# Varying a minibinder against a Helicobacter RecJ OB domain-containing protein

Target sequence: MLFKAQSLEVFFSPEFLELYAKGEPYGVGNPTPLFEVCAPLKSWRFLGRTGQHIELILEDHTALLVCKWWFCPPKHHIHFCPPNSLCLVGEFDPFDKELKCLEIKL

Starting minibinder, 76 residues: NNEENEEGLTEEEIIRRIERLERLIYKPDPELQEKVKKFIRSLIRKGKSLRYIARSLRLVLNFLRMGFEVELIPDQ

Here is the predicted structure of the unmutated complex.
Amino acid sequence: MLFKAQSLEVFFSPEFLELYAKGEPYGVGNPTPLFEVCAPLKSWRFLGRTGQHIELILEDHTALLVCKWWFCPPKHHIHFCPPNSLCLVGEFDPFDKELKCLEIKL
Amino acid sequence: NNEENEEGLTEEEIIRRIERLERLIYKPDPELQEKVKKFIRSLIRKGKSLRYIARSLRLVLNFLRMGFEVELIPDQ
């Protein structure tokens, strides 16, 4: 199941965080929600010693969302062109309030 | 307690949960309703538990009410 956010601020709302927490633990036998977010790319950088990971910062008129893409395939780097919009798909990290990126929608 | 009814989801229970989903959407959407029915039937055919299906529907209902759009991806 893929849930498309209309704005970035939703991930910081108490209502969302409470509803997300009520569904935990996610995993085998308990469907993990996936979220799609589309917003302008503010900035990005490499993470890790060999640059194998990516941090993306998305920004709309409501909020900033940090997205982490662990072991991001290098073929996707061509799409990271601020201030253009990206559509990212991932799992939500409720502790850091970040998106764990799994895919890019082109 | 959803755990007590984990043996097989009946068609009647599926229909009831689909009807509840439709009523919680402030505007009826027959296209969405049909997509939800097909998704749930696919989960039943794949042998997903009643608990798994009920949690899937709960996620759909909760996040739709918060203004998310939903895309029902067939389980791989």

The target, a RecJ OB domain-containing protein from Helicobacter, offers an N-terminal strand, a hydrophobic patch around F3, F16 and F35, and a loop running through G23 and P31. The binder meets these mainly with its third helix and a strand. All structures and outcomes here are computed, and none has been checked by experiment.

Each variant is built on the incumbent, the best design so far, and compared with it.

## Y52R, R55E, F68Y

Changing Y to R at position 52, R to E at 55 and F to Y at 68 gives a far poorer predicted binder. No reliable complex emerges. Originally Y52 rests on target G29 and P31, R55 hydrogen-bonds to target G23 and N30, and F68 fills the hydrophobic patch, so any of the mutations could be responsible.

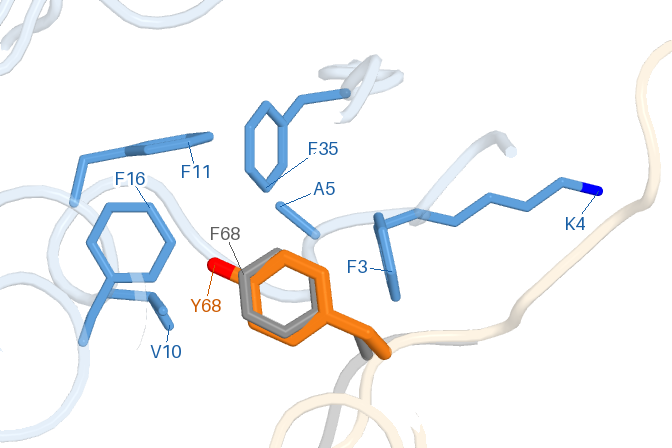
F to Y at position 68 near target F3, F11, F16 and F35, with the old side chain gray, the new orange and target residues blue. Here and below, any dashes link polar atoms that lie close in one sampled model; the text counts only contacts that most of the models share.

## R55I, F68Y

With R to I at position 55 and F to Y at 68, the variant is a far poorer predicted binder. Its placement is uncertain even with Y52 retained. Isoleucine cannot make arginine's side-chain hydrogen bonds, and tyrosine may push a hydroxyl into nonpolar surroundings.

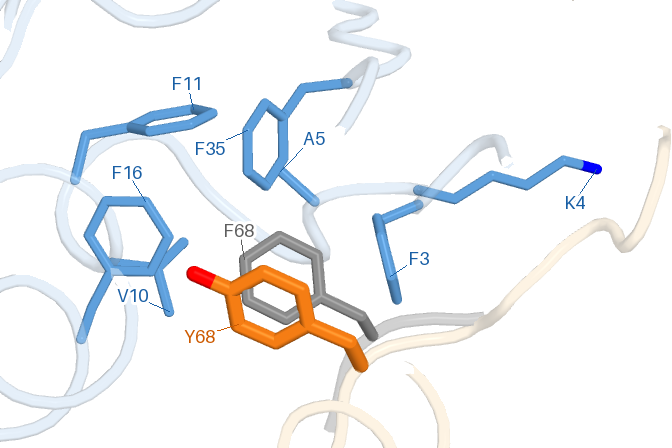
F to Y at position 68 beside target V10, F11 and F16.

## L59P, V70P

L to P at position 59 and V to P at 70 make a poorer predicted binder, with no dependable pose. Both original residues touch target F3. Proline lacks a backbone NH and could distort both helix 3 and the strand.

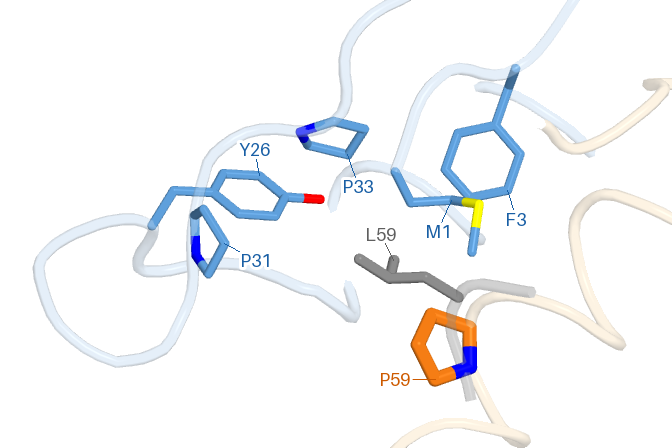
L to P at position 59 near target M1, F3 and P31.

## L59F, F63L, F68H

Combining L to F at position 59, F to L at 63 and F to H at 68 yields a far poorer predicted binder. The model cannot place it confidently. F63 and F68 both lie against target F3, F16 and F35, which smaller or more polar residues probably cover less well.

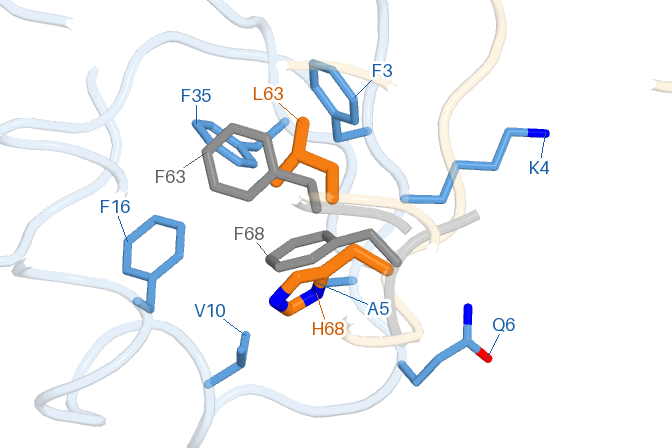
F to H at position 68 and F to L at 63, overlaid on the incumbent's pose near target F3, F16 and F35.

## V60I, F63R, F68L

V to I at position 60, F to R at 63 and F to L at 68 produce a far poorer predicted binder, without a settled pose. All three sites originally contact target F3. Losing both rings while bringing a charge into the patch is a plausible cause.

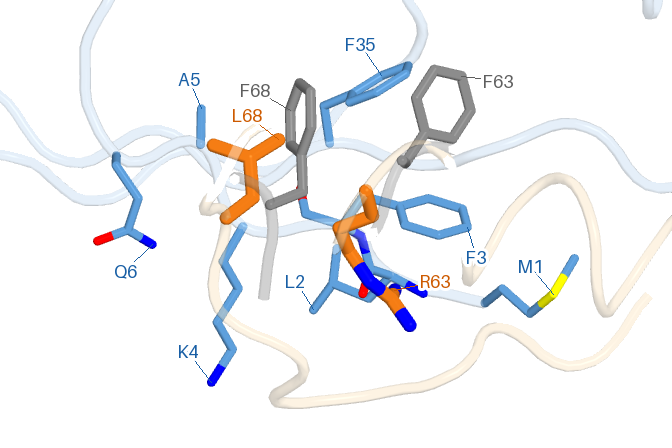
F to L at position 68 and F to R at 63, overlaid on the incumbent's pose near target F3 and F35.

## K46E, S56A

The variant with K to E at position 46 and S to A at 56 is a far better predicted binder and becomes the incumbent. Position 46, in helix 2, makes no lasting target contact. A56 keeps serine's contact with target M1 and adds P31. Binder R55 gains hydrogen bonds to the backbone of target E24 and P25, and L59 reaches target Y26. Alanine, nonpolar and helix-friendly, may seat helix 3 better, though neither mutation is tested alone.

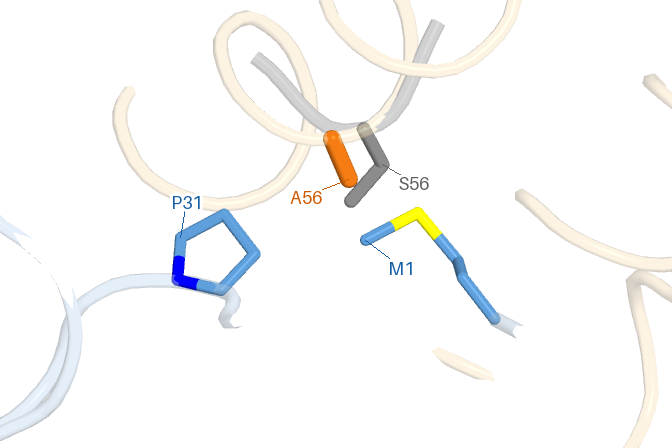
S to A at position 56 beside target M1 and P31.

## L59M, E69R

L to M at position 59 with E to R at 69 is a poorer predicted binder. Methionine touches more of the target, adding M1, F3 and P33, but binder R55 loses its bonds to target E24 and P25. R69 keeps the backbone bond to target K4 while losing the packing against it. Broader contact at one position need not improve the whole.

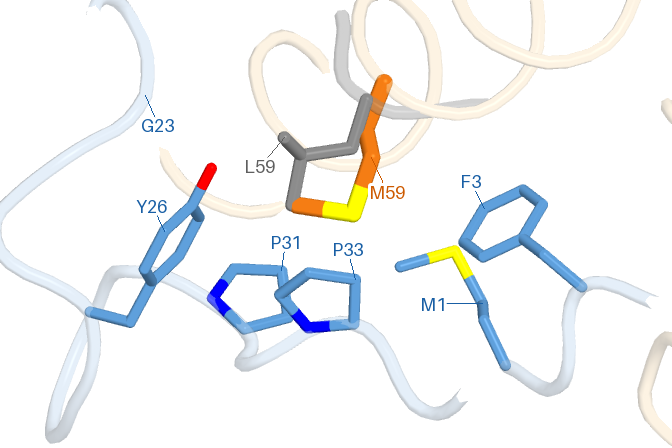
L to M at position 59 among target M1, F3, Y26, P31 and P33.

## L59W, V70L

Mutating L to W at position 59 and V to L at 70 leaves a far poorer predicted binder. L70 still meets target F3. Tryptophan reaches target L19 and Y20 but leaves Y26, and binder R55 loses its bonds to target G23, E24 and P25. The bulky ring may displace the helix.

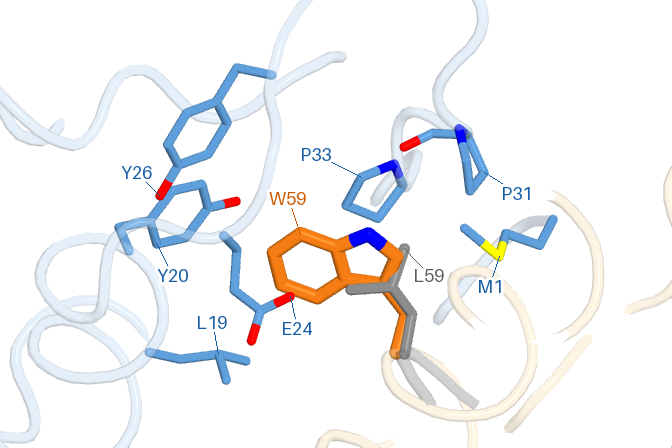
L to W at position 59 near target L19, Y20, Y26 and P31.

## R55Q, G67H, E71F

R to Q at position 55, G to H at 67 and E to F at 71 give a far poorer predicted binder whose position is unresolved. Glutamine may be too short to hold the target loop, and phenylalanine cannot replace E71's salt bridges to target K4 and K105. G67 only grazes target Q6, but its flexibility may matter.

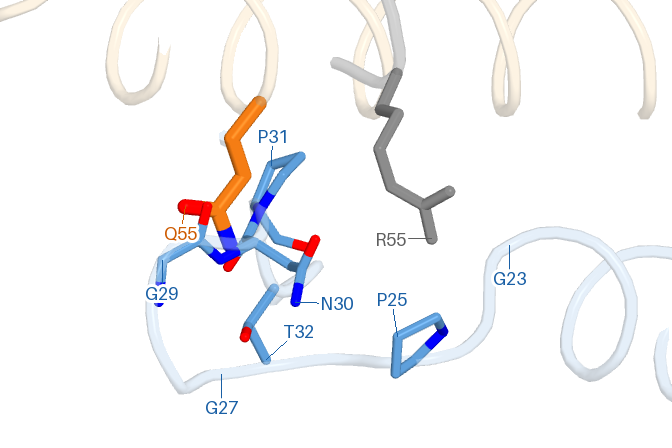
R to Q at position 55, overlaid on the incumbent's pose near target G23, P25 and N30.

## F39E, E69R

Pairing F to E at position 39 with E to R at 69 makes a far poorer predicted binder. No trustworthy pose remains. A charge replaces the helix 2 ring that rests on target M1, and arginine may be repelled by target K4.

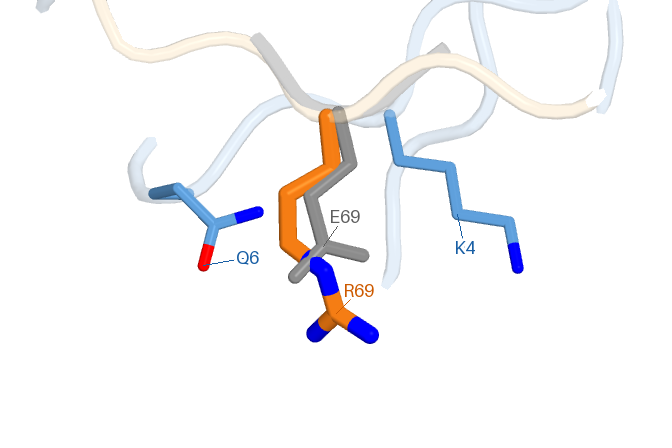
E to R at position 69 beside target K4 and Q6.

## E11D, E71R, I73F

E to D at position 11, E to R at 71 and I to F at 73 make a better predicted binder, and all carry forward. Positions 11 and 73 have no persistent target contact. R71 keeps the backbone bond to target L2 and trades salt bridges with target K4 and K105 for one with E36, despite the nearby lysines. That swap may help, but it is not isolated.

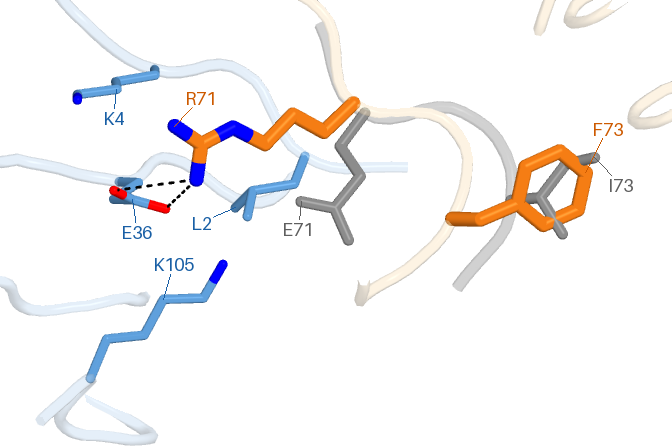
E to R at position 71 and I to F at 73, with target L2, K4, E36 and K105.

## R55K, L59I, V70Q

With R to K at position 55, L to I at 59 and V to Q at 70, the result is a far poorer predicted binder, lacking a credible pose. Lysine keeps the charge but not arginine's broad hydrogen-bonding group. Isoleucine alters the shape against target Y26 and P31, and glutamine brings polarity to target F3.

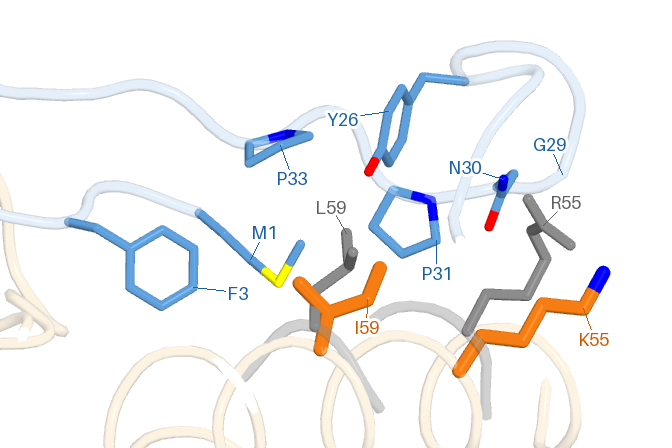
L to I at position 59 and R to K at 55 near target Y26, N30 and P31.

## Q33G, L64A

Changing Q to G at position 33 and L to A at 64 gives a better predicted binder, the new incumbent. These sites, in helices 2 and 3, make no steady contact with the target before or after, so contacts do not explain the gain.

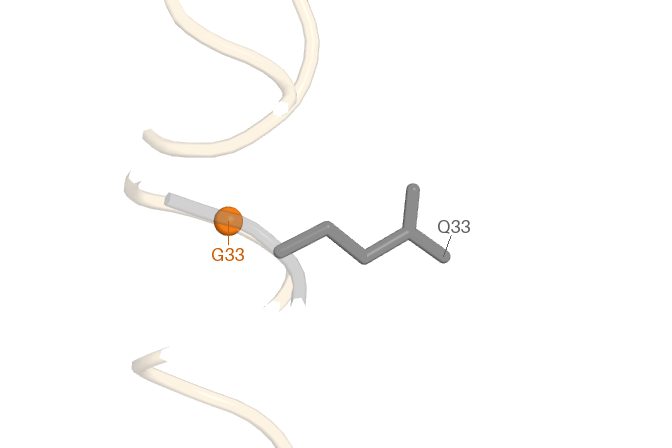
Q to G at position 33, with no target residue close enough to draw.

## L59T, E69D

L to T at position 59 plus E to D at 69 is a poorer predicted binder. Threonine keeps target M1 and gains F3 but loses Y26, P31 and P33, while binder R55 shifts from target G23 and E24 toward G29. Aspartate retains only the backbone bond to target K4. Both replacements may be too short.

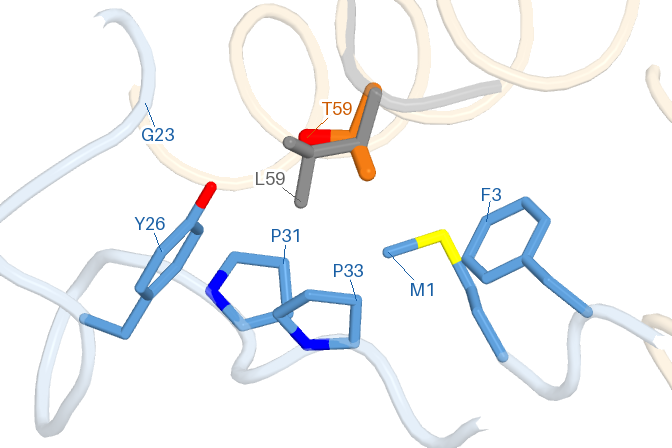
L to T at position 59 near target M1, F3, Y26 and P31.

## Y52K, L59V

Y to K at position 52 and L to V at 59 result in a far poorer predicted binder. Lysine keeps target G29 but loses N30 and P31, and valine touches only target F3. Binder R55 and A56 also leave target P31, suggesting that the helix has loosened from the loop.

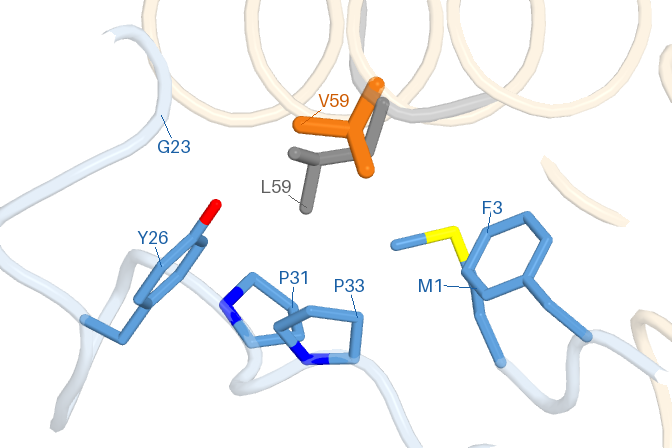
L to V at position 59 near target F3, Y26 and P31.

## E3M, F39Q

The variant carrying E to M at position 3 and F to Q at 39 is a far poorer predicted binder. Position 3 makes no stable target contact. Glutamine still touches target M1, yet binder R55 loses its bonds to target G23 and E24. The ring may help position the helices, though the contacts leave this unclear.

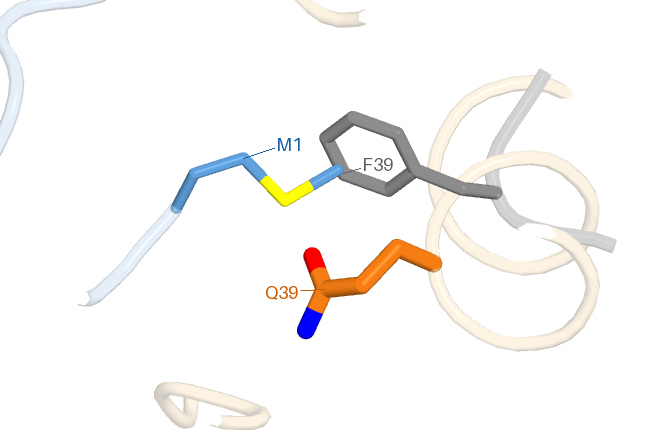
F to Q at position 39 beside target M1.

## R51N, M66H, L72Y

R to N at position 51, M to H at 66 and L to Y at 72 yield a far poorer predicted binder. Asparagine loses R51's hydrogen bond to target N30, and histidine keeps target L19 but gives up E15 and F16. Y72 only brushes target M1 and L2, probably too little to compensate.

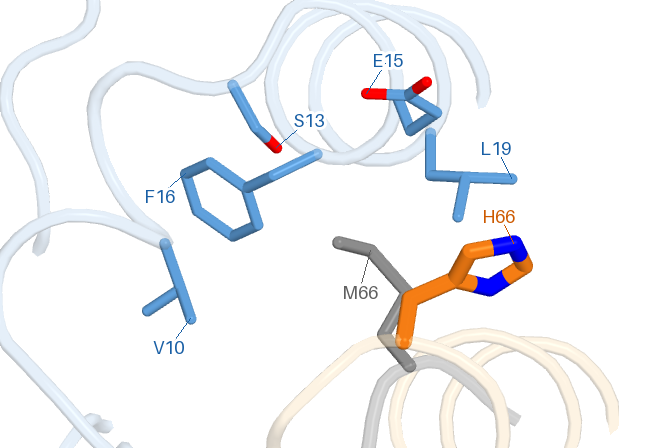
M to H at position 66 near target E15, F16 and L19.

## F63M, E69P

Substituting F to M at position 63 and E to P at 69 gives a far poorer predicted binder, with no convincing pose. The ring contacting target F3, F16, Y20, P33 and F35 is gone, and proline may disrupt the backbone pairing with target K4.

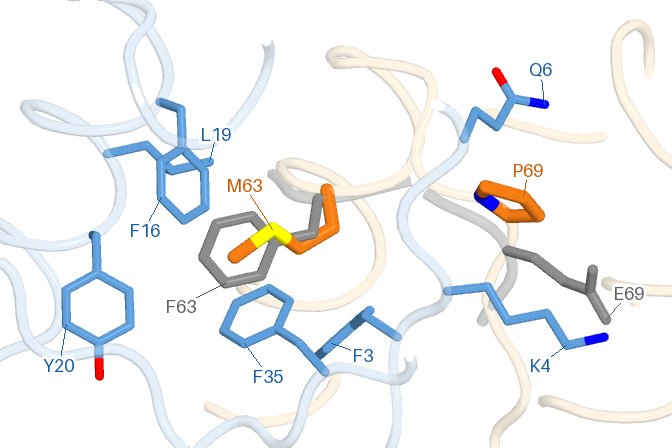
F to M at position 63 and E to P at 69 near target F3, K4, F16 and F35.

## R51H, M66I, V70M

R to H at position 51, M to I at 66 and V to M at 70 make a far poorer predicted binder. Isoleucine preserves methionine's partners, but histidine loses the bond to target N30 and M70 only skims target L2 and F3. Binder R55 also releases target E24 and P25, so the cost may be shared.

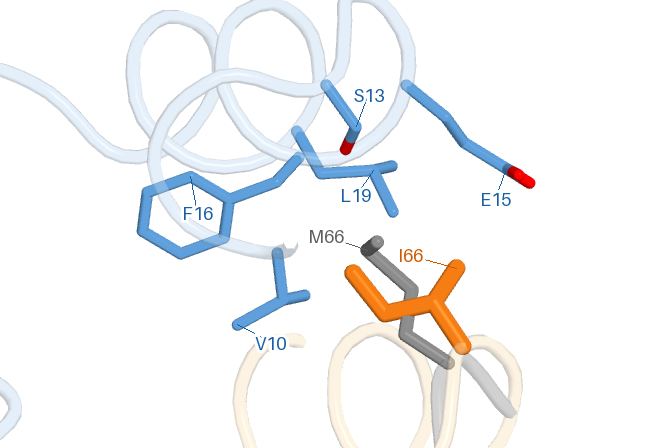
M to I at position 66 beside target E15, F16 and L19.

## What the target wants

The best design carries E to D at position 11, Q to G at 33, K to E at 46, S to A at 56, L to A at 64, E to R at 71 and I to F at 73. It is a far better predicted binder than the start, with a confidently modelled interface.

Final sequence: NNEENEEGLTDEEIIRRIERLERLIYKPDPELGEKVKKFIRSLIREGKSLRYIARALRLVLNFARMGFEVRLFPDQ

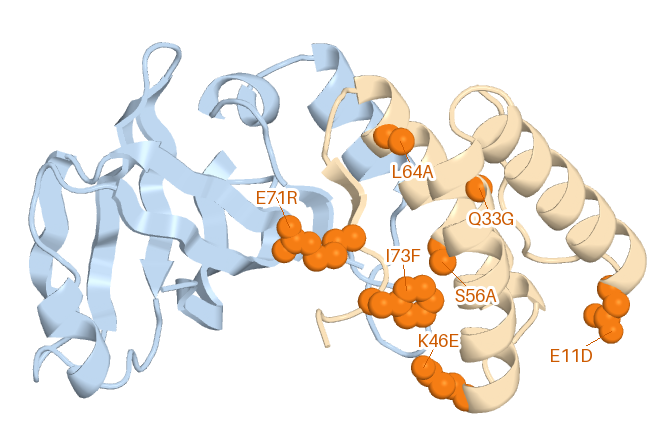
The final complex, with the target pale blue, the binder pale orange and changed side chains as orange spheres.

Because mutations come in groups, single-position preferences are inferences. The predictions favor phenylalanines at binder positions 63 and 68 on the hydrophobic patch, flanked by M66 and V70, with F39 against target M1. Along the target loop they favor arginines at 51 and 55 for hydrogen bonding, tyrosine at 52, a small alanine at 56 and leucine at 59. They also favor a strand whose positions 69 and 71 pair with the backbone of target K4 and L2, with glutamate at 69 and arginine at 71, near target E36.

The predictions argue against prolines in the contacting helix or strand, polar or charged residues on the patch, reshaping position 59, and changes that pull binder R55 off the backbone of target G23, E24 and P25.